# Designing a minibinder against a Bacillaceae DUF2642 protein

The target, a DUF2642 domain-containing protein from Bacillaceae: MFFCCYRRYVEKIKHLLFSNRFAEFIQENTKKAVEEVVYSDTFKEYVINIIKEFQESPFKEIAEQYIGKEVVIETTAGPLEGVVIFVGDDYLELVESPTSTVLLPFTSIVTIQSA

The starting design, a 94-residue minibinder: SPYIDKTVRIILPKQGILTFKIRYRLEGDEVLLDINTYDENGNYLQEIELTMERPKDEDEIDRIIAKGLLKFAMKNGSPPEVLAKSFSAADFLQ

This is the structural model for those sequences.
Amino acid sequence: MFFCCYRRYVEKIKHLLFSNRFAEFIQENTKKAVEEVVYSDTFKEYVINIIKEFQESPFKEIAEQYIGKEVVIETTAGPLEGVVIFVGDDYLELVESPTSTVLLPFTSIVTIQSA
Amino acid sequence: SPYIDKTVRIILPKQGILTFKIRYRLEGDEVLLDINTYDENGNYLQEIELTMERPKDEDEIDRIIAKGLLKFAMKNGSPPEVLAKSFSAADFLQ
Repeated sequence: MFFCCYRRYVEKIKHLLFSNRFAEFIQENTKKAVEEVVYSDTFKEYVINIIKEFQESPFKEIAEQYIGKEVVIETTAGPLEGVVIFVGDDYLELVESPTSTVLLPFTSIVTIQSA
Repeated sequence: SPYIDKTVRIILPKQGILTFKIRYRLEGDEVLLDINTYDENGNYLQEIELTMERPKDEDEIDRIIAKGLLKFAMKNGSPPEVLAKSFSAADFLQ
């Protein structure tokens, strides 16, 4: 008698676990949970902060050594020549001529050399 | 107050070179700015007229303008229209 009740419970559990309705329920709720995380503001901030942590700006300390000096800078848009007059946290200012200043983000710099 | 003229070029990693011809003057507690933007080939793109709060240290005006132009150019990649809509001295003082 006890074997019959136990076996019936096991077969009901098996039917539930292998049912298409249960599979669809799991798939739908898993999709919703993943979407809630991926589109959350918390996840967006987490990804942005990781990107910021892996951004290095080796050029700030290097460029600071050239303040007041004539340099040749290889950039993503070709070579430039001028005097470094200012080095900020993420860019530098280069004077090409008395009337022309170039703002050069470190992300646009390939190399800096003395002229 | 006489006008002060400056030329600033910004080299963007994806968008190339933008040229800004800036004319400004001091008027009371404000700086009146006229910014003409050109592409890498010298083609005229846009004129923008703006005002900003006059800084306490007038020697910082050129740096404030430069930093503001750079922030907007890098954020949007299309500086003239976005710069005009979003330009404020508060953005430069951050």

The site centres on a target strand running through Thr101, Val102 and Leu103. The binder's first strand pairs with it through backbone hydrogen bonds from Thr7, Arg9 and Ile11. Alongside, the binder's first helix covers a target surface that includes Phe86, Tyr91, Glu93, Leu103 and Pro105.

Every structure and binding effect here is computed rather than measured. Each mutant is made from the best design so far, called the parent, and compared with it.

## The helix face and the paired strand

The first mutant combines Ala66→Ile and Met74→Leu in the binder's helix, and it ranks worse. Ala66 touches only the target's Leu103, while the branched isoleucine also reaches Tyr91 and Glu93. Binder position 74 still meets the target's Pro105, but the binder's Leu70 loses that contact. Extra bulk at 66 may shift the helix, though either mutation could be responsible.

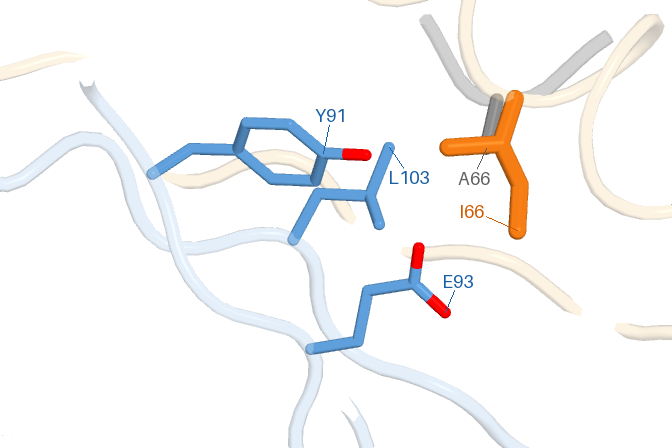
Ala66→Ile, with the old side chain in gray, the new one in orange and the target's Tyr91, Glu93 and Leu103 in blue. Here and below, any dashes link polar atoms that lie close in one sampled model; some don't hold up in repeat predictions, and the text doesn't count them.

With Ile11→Met in the strand and Arg63→Tyr in the helix, predicted affinity is far lower. The parent's Ile11 nestles against the target's Leu80, Val102 and Leu104, while its Arg63 lies on the target's Phe86 and forms a salt bridge with Glu93. The mutant cannot be placed reliably on the target, so its contacts are unknown.

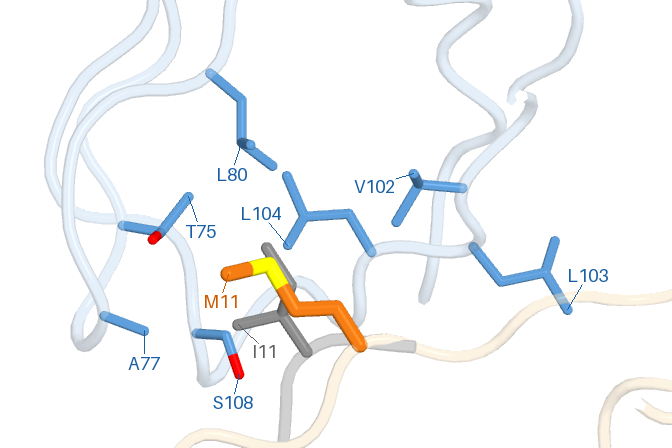
Ile11→Met among target residues including Leu80, Val102 and Leu104.

Arg63→Tyr alone is predicted to bind more weakly. Tyrosine keeps the contact with the target's Phe86, but its neutral ring cannot replace the salt bridge to Glu93, which probably explains the cost. The drop is smaller than in the double mutant, suggesting that Ile11→Met does harm of its own there.

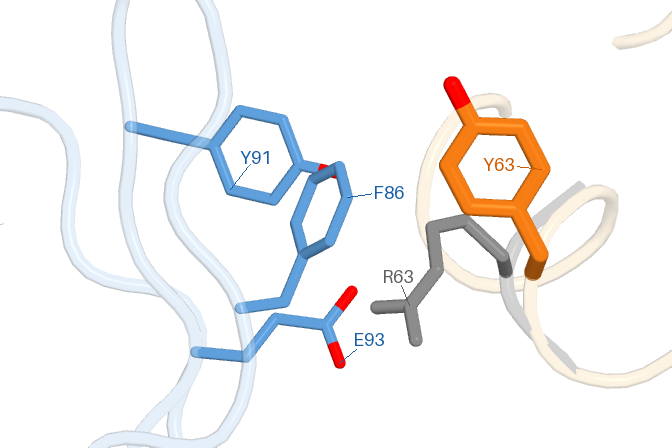
Arg63→Tyr beside the target's Phe86, Tyr91 and Glu93.

Further along the helix, Leu70→Phe is expected to make a stronger binder. Leucine touches the target's Tyr91 and Pro105, and the broader aromatic ring extends to Asp90 and Leu103 as well, apparently filling this patch better. The binder's strand also gains hydrogen bonds to the target's backbone at Pro98 and Thr99, and its Ile11 reaches the target's Ala77. This mutant becomes the parent.

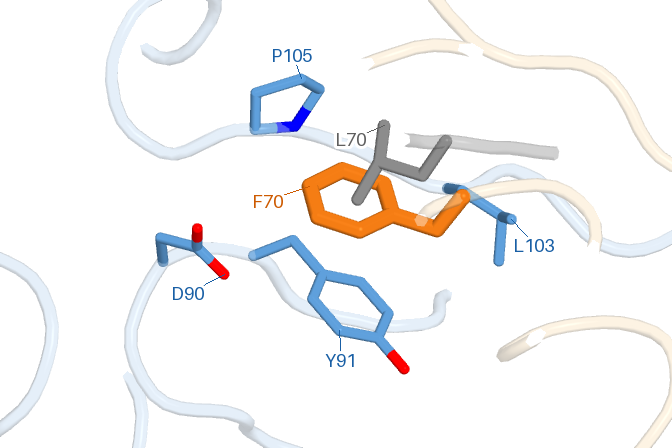
Leu70→Phe with the target's Asp90, Tyr91, Leu103 and Pro105.

At the same position, Phe70→Thr is inferior by the score. Of the ring's target contacts, the small, polar threonine retains only Tyr91. The binder's Met74 now touches the target's Pro105, but evidently does not compensate. Both comparisons suggest that position 70 benefits from a large hydrophobic surface.

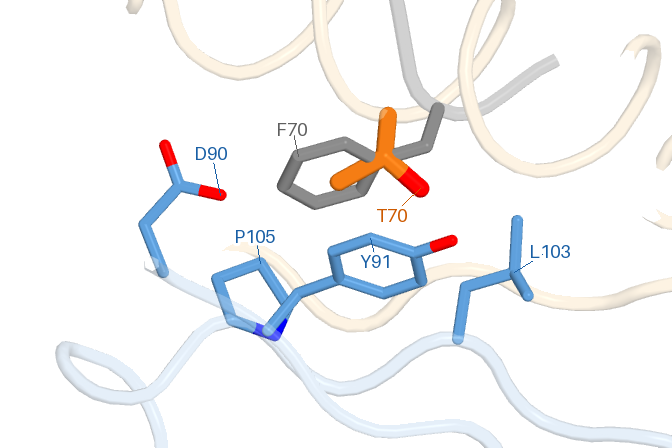
Phe70→Thr with the target's Asp90, Tyr91, Leu103 and Pro105.

Ala66→Ser leaves predicted affinity about the same. Serine adds only a hydroxyl group and rests against the target's Leu103 just as alanine does. The parent keeps its alanine.

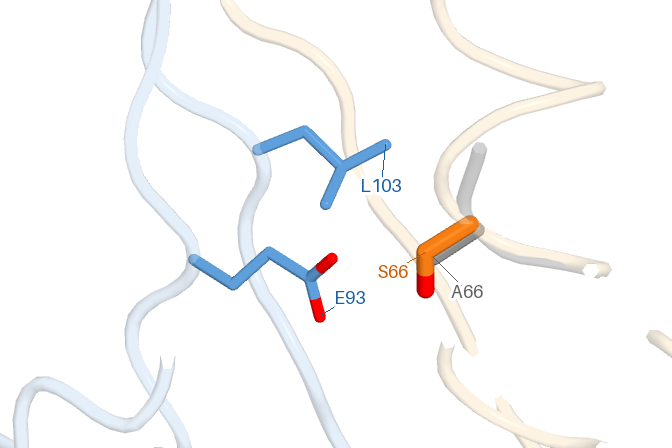
Ala66→Ser near the target's Glu93 and Leu103.

Next door, Lys67→Glu ranks about level with the parent and is not carried forward. Both side chains merely graze the target's Tyr91, which may be why even a charge reversal makes little difference.

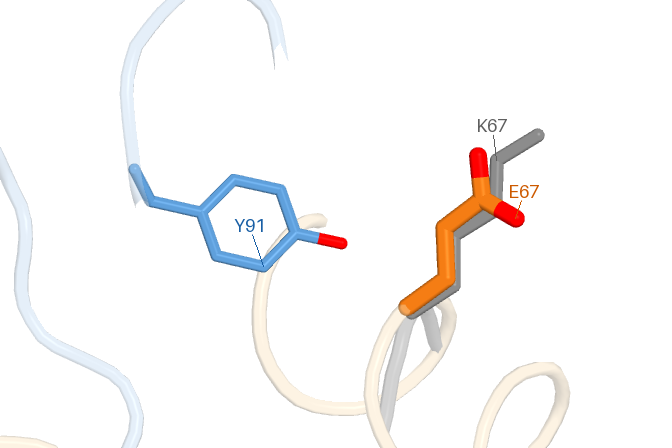
Lys67→Glu beside the target's Tyr91.

## The first strand and its loop

The mutant carrying Arg9→Asn and Pro13→Tyr is predicted to bind far more weakly. Asparagine preserves the backbone pairing, but it is short and uncharged, and loses arginine's salt bridge to the target's Glu96 and its contact with Val102. In the loop, tyrosine trades proline's contact with the target's Thr107 for one with Thr76 and a backbone hydrogen bond to Ser108. Both mutations may contribute.

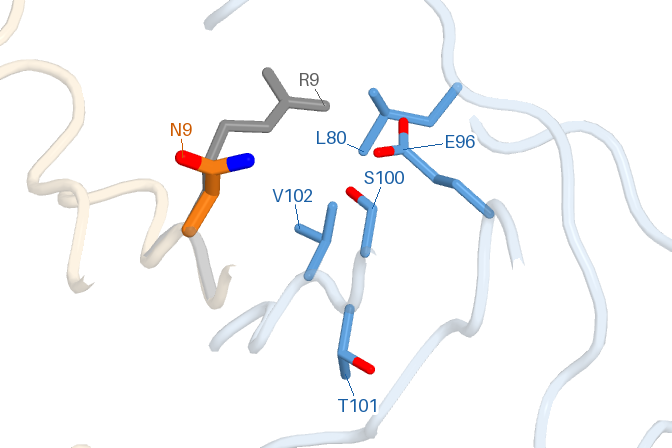
Arg9→Asn with target residues including Glu96, Thr101 and Val102.

Asp5→Leu together with Leu12→Ala ranks far worse. The original residues only brush the target, aspartate at Thr99 and leucine at Thr76 and Ser108, and neither replacement holds a lasting contact. Such small losses hardly explain the result. However, the binder's Ile11 loses the target's Val102 and its hydrogen bond to Ser108 while gaining Thr75, so the mutations may disturb how the strand sits.

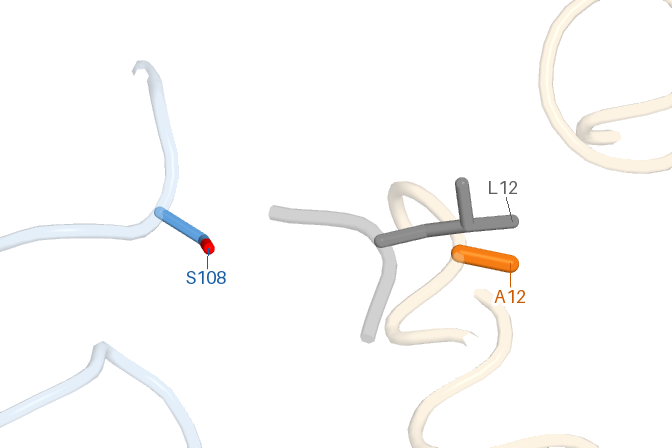
Leu12→Ala near the target's Ser108.

For Ile11→Thr, predicted affinity is much lower. Threonine keeps the backbone pairing with the target's Leu103 and touches Leu104 and Ser108, but gives up Ala77, Val102 and the hydrogen bond to Ser108. It is branched like isoleucine, yet smaller and polar. Together with the methionine result, this suggests that the pocket needs both the shape and the hydrophobicity of isoleucine.

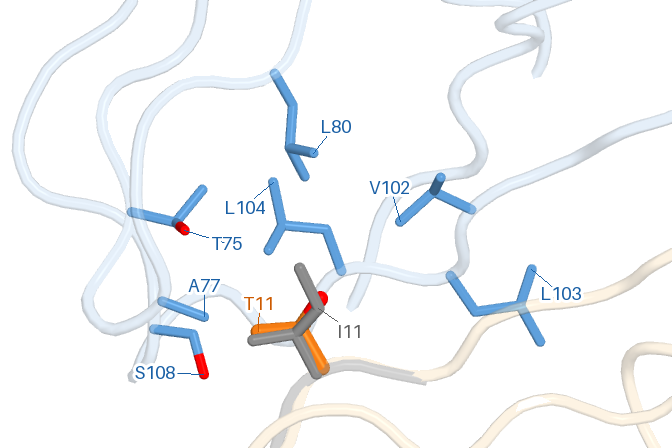
Ile11→Thr among target residues including Ala77, Val102, Leu104 and Ser108.

Pairing Asp5→Gln with Pro13→His is expected to give a weaker binder. Glutamine, like aspartate, only skims the target's Thr99. Histidine replaces proline's packing against the target's Thr107 with a hydrogen bond to that residue's backbone, and adds a Thr76 contact and a backbone hydrogen bond to Ser108. The added contacts do not account for the decline. Perhaps proline's rigidity helps shape the loop, although neither mutant at position 13 isolates it.

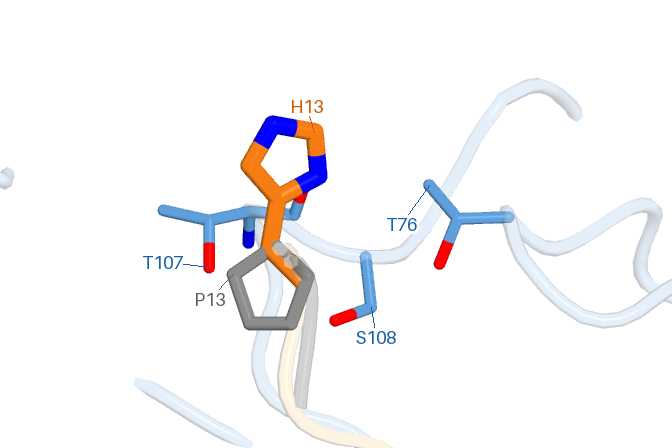
Pro13→His beside the target's Thr76, Thr107 and Ser108.

## Around the target's Asp90, Tyr91 and Glu93

Lys67→Glu combined with Lys71→Arg is predicted to bind more tightly. Lys71 has no persistent target contact, whereas arginine forms a salt bridge with the target's Asp90. The binder's Glu67 now leans on the target's Tyr91 and hydrogen bonds to it. Since Lys67→Glu alone is neutral in the same parent, the gain appears to depend on Arg71, by itself or in cooperation with Glu67. Both mutations enter the parent.

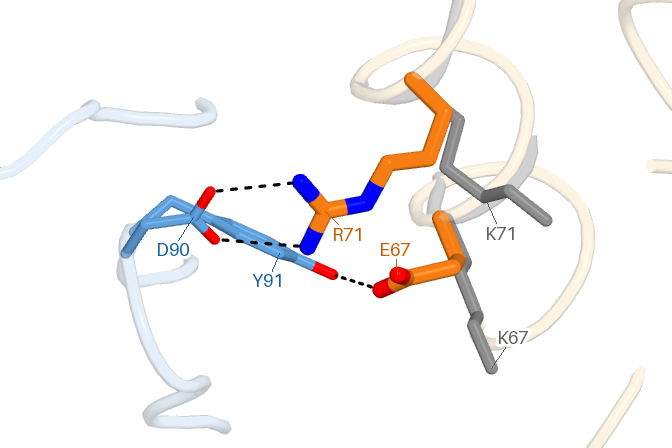
Lys67→Glu and Lys71→Arg with the target's Asp90 and Tyr91.

A mutant with Arg63→Tyr and Phe70→Leu is far inferior by the score. In this parent, Arg63 engages the target's Phe86 and Glu93 and also hydrogen bonds to Tyr91, while tyrosine manages only a glancing contact with that Tyr91. Leucine at 70 retains the target's Tyr91, Leu103 and Pro105 but falls short of Asp90. The result agrees with the single mutants at both positions.

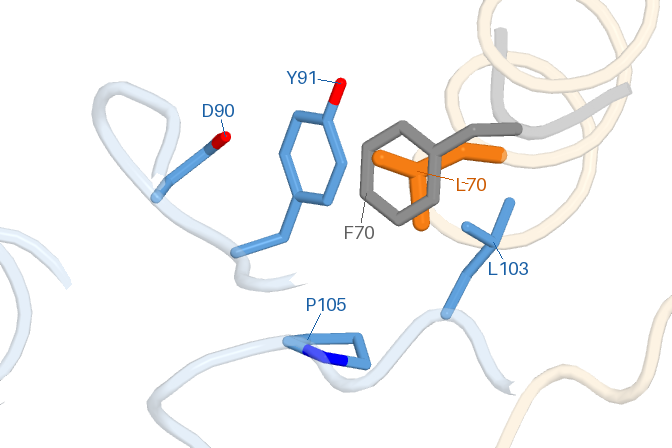
Phe70→Leu with the target's Asp90, Tyr91, Leu103 and Pro105.

Val8→Tyr with Arg63→Ile ranks worse. Tyrosine keeps valine's contact with the target's Leu103 and adds Thr101, but the short, nonpolar isoleucine holds none of arginine's partners. The binder's Ala66 and Glu67 also lose their target contacts. A loosened helix is a plausible cause, and the effect of Tyr8 itself remains unclear.

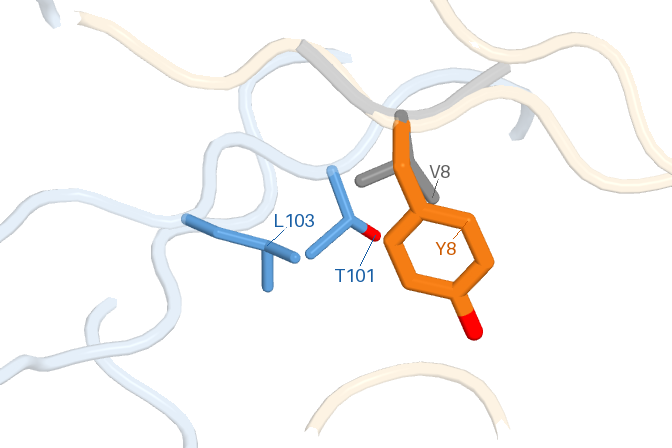
Val8→Tyr beside the target's Thr101 and Leu103.

When Arg63→Val accompanies Arg71→Leu, predicted affinity is far lower. Valine scarcely reaches the target's Glu93, and leucine makes no stable contact, so the salt bridges to Glu93 and Asp90 both disappear. The binder's Glu67 also lets go of the target's Tyr91. Aliphatic side chains seem a poor match for this acidic part of the site.

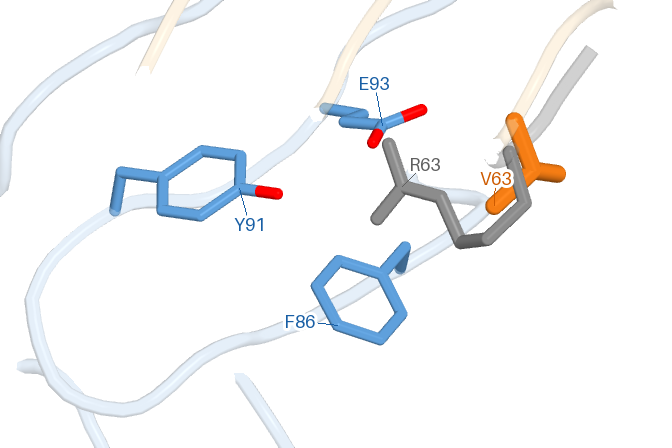
Arg63→Val near the target's Phe86, Tyr91 and Glu93.

## Strand and helix around the target's Leu103

Arg9→Glu plus Ile10→Phe is expected to be a far weaker binder. In the parent, arginine pairs with the target's Glu96 and isoleucine sits against its Leu103. No trustworthy bound arrangement emerges for the mutant. Repulsion between the glutamates and crowding by the new ring are both possible, but remain conjecture.

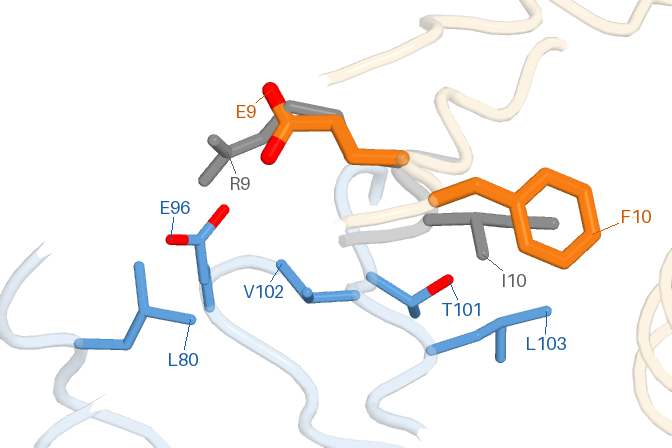
Arg9→Glu and Ile10→Phe laid onto the parent's pose, with target residues including Glu96, Val102 and Leu103.

Arg63→His with Ala66→Ser is superior by the score. Histidine lies against the target's Phe86 and forms a hydrogen bond to Glu93 in place of the salt bridge, while serine maintains the contact with the target's Leu103. The earlier neutral result for Ala66→Ser points toward histidine, though that comparison uses a different parent.

Unlike tyrosine, isoleucine and valine, histidine keeps a polar link to the target's Glu93, which may be why it fits. The contacts do not explain why the mutant beats its parent, since hydrogen bonds to the target's Tyr91 are lost. Both mutations are carried forward.

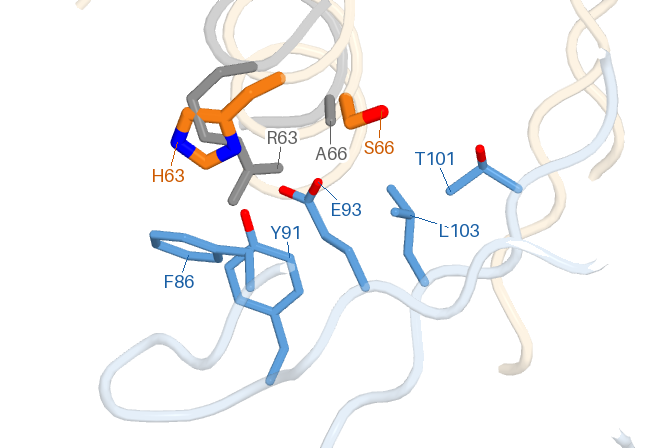
Arg63→His and Ala66→Ser with target residues including Phe86, Glu93 and Leu103.

Ile10→Arg with Glu67→Gln is predicted to bind much more weakly. Binder position 67 makes only faint contacts before and after. Arginine still touches the target's Leu103, but the binder's neighbouring Ile11 loses its backbone pairing with that residue and its contact with the target's Val102. A charge in this hydrophobic spot may unsettle the strand, although the mutations are not separated.

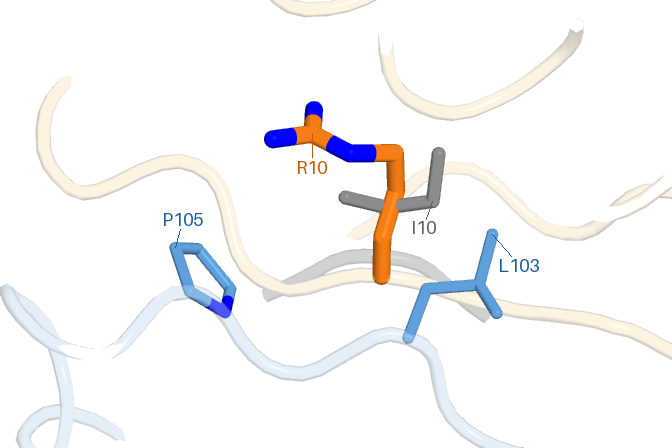
Ile10→Arg beside the target's Leu103 and Pro105.

## The whole interface

The best design carries Arg63→His, Ala66→Ser, Lys67→Glu, Leu70→Phe and Lys71→Arg, all in the first helix. It ranks far better than the start, and its interface is predicted with confidence.

Its sequence: SPYIDKTVRIILPKQGILTFKIRYRLEGDEVLLDINTYDENGNYLQEIELTMERPKDEDEIDHIISEGLFRFAMKNGSPPEVLAKSFSAADFLQ

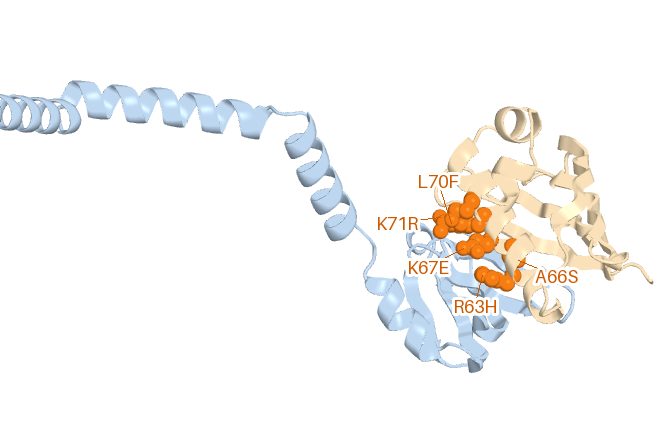
The final complex, with the target in pale blue, the binder in pale orange and the side chains that differ from the start as orange spheres.

The predictions favor a binder strand that stays paired with the target's Thr99, Thr101 and Leu103. The clearest side-chain preference there is for Ile11, in the hydrophobic pocket formed by the target's Ala77, Val102 and Leu104. Double mutants also argue, less directly, for keeping the binder's Arg9 opposite the target's Glu96, its Ile10 against the target's Leu103, and its Leu12 and Pro13 in the loop.

On the helix, they favor phenylalanine at 70 to cover the target's Tyr91, Leu103 and Pro105, and arginine at 71 to reach its Asp90, possibly helped by glutamate at 67. Position 63 does best with histidine or arginine, which can touch the target's Phe86 while bonding to its Glu93. A small alanine or serine suits position 66.

The changes they disfavor are shrinking position 70, dropping the polar link at 63, and putting threonine or probably methionine at 11. Removing the positive charge at 9 or adding bulk or charge at 10 also looks risky, although those mutations appear only in pairs.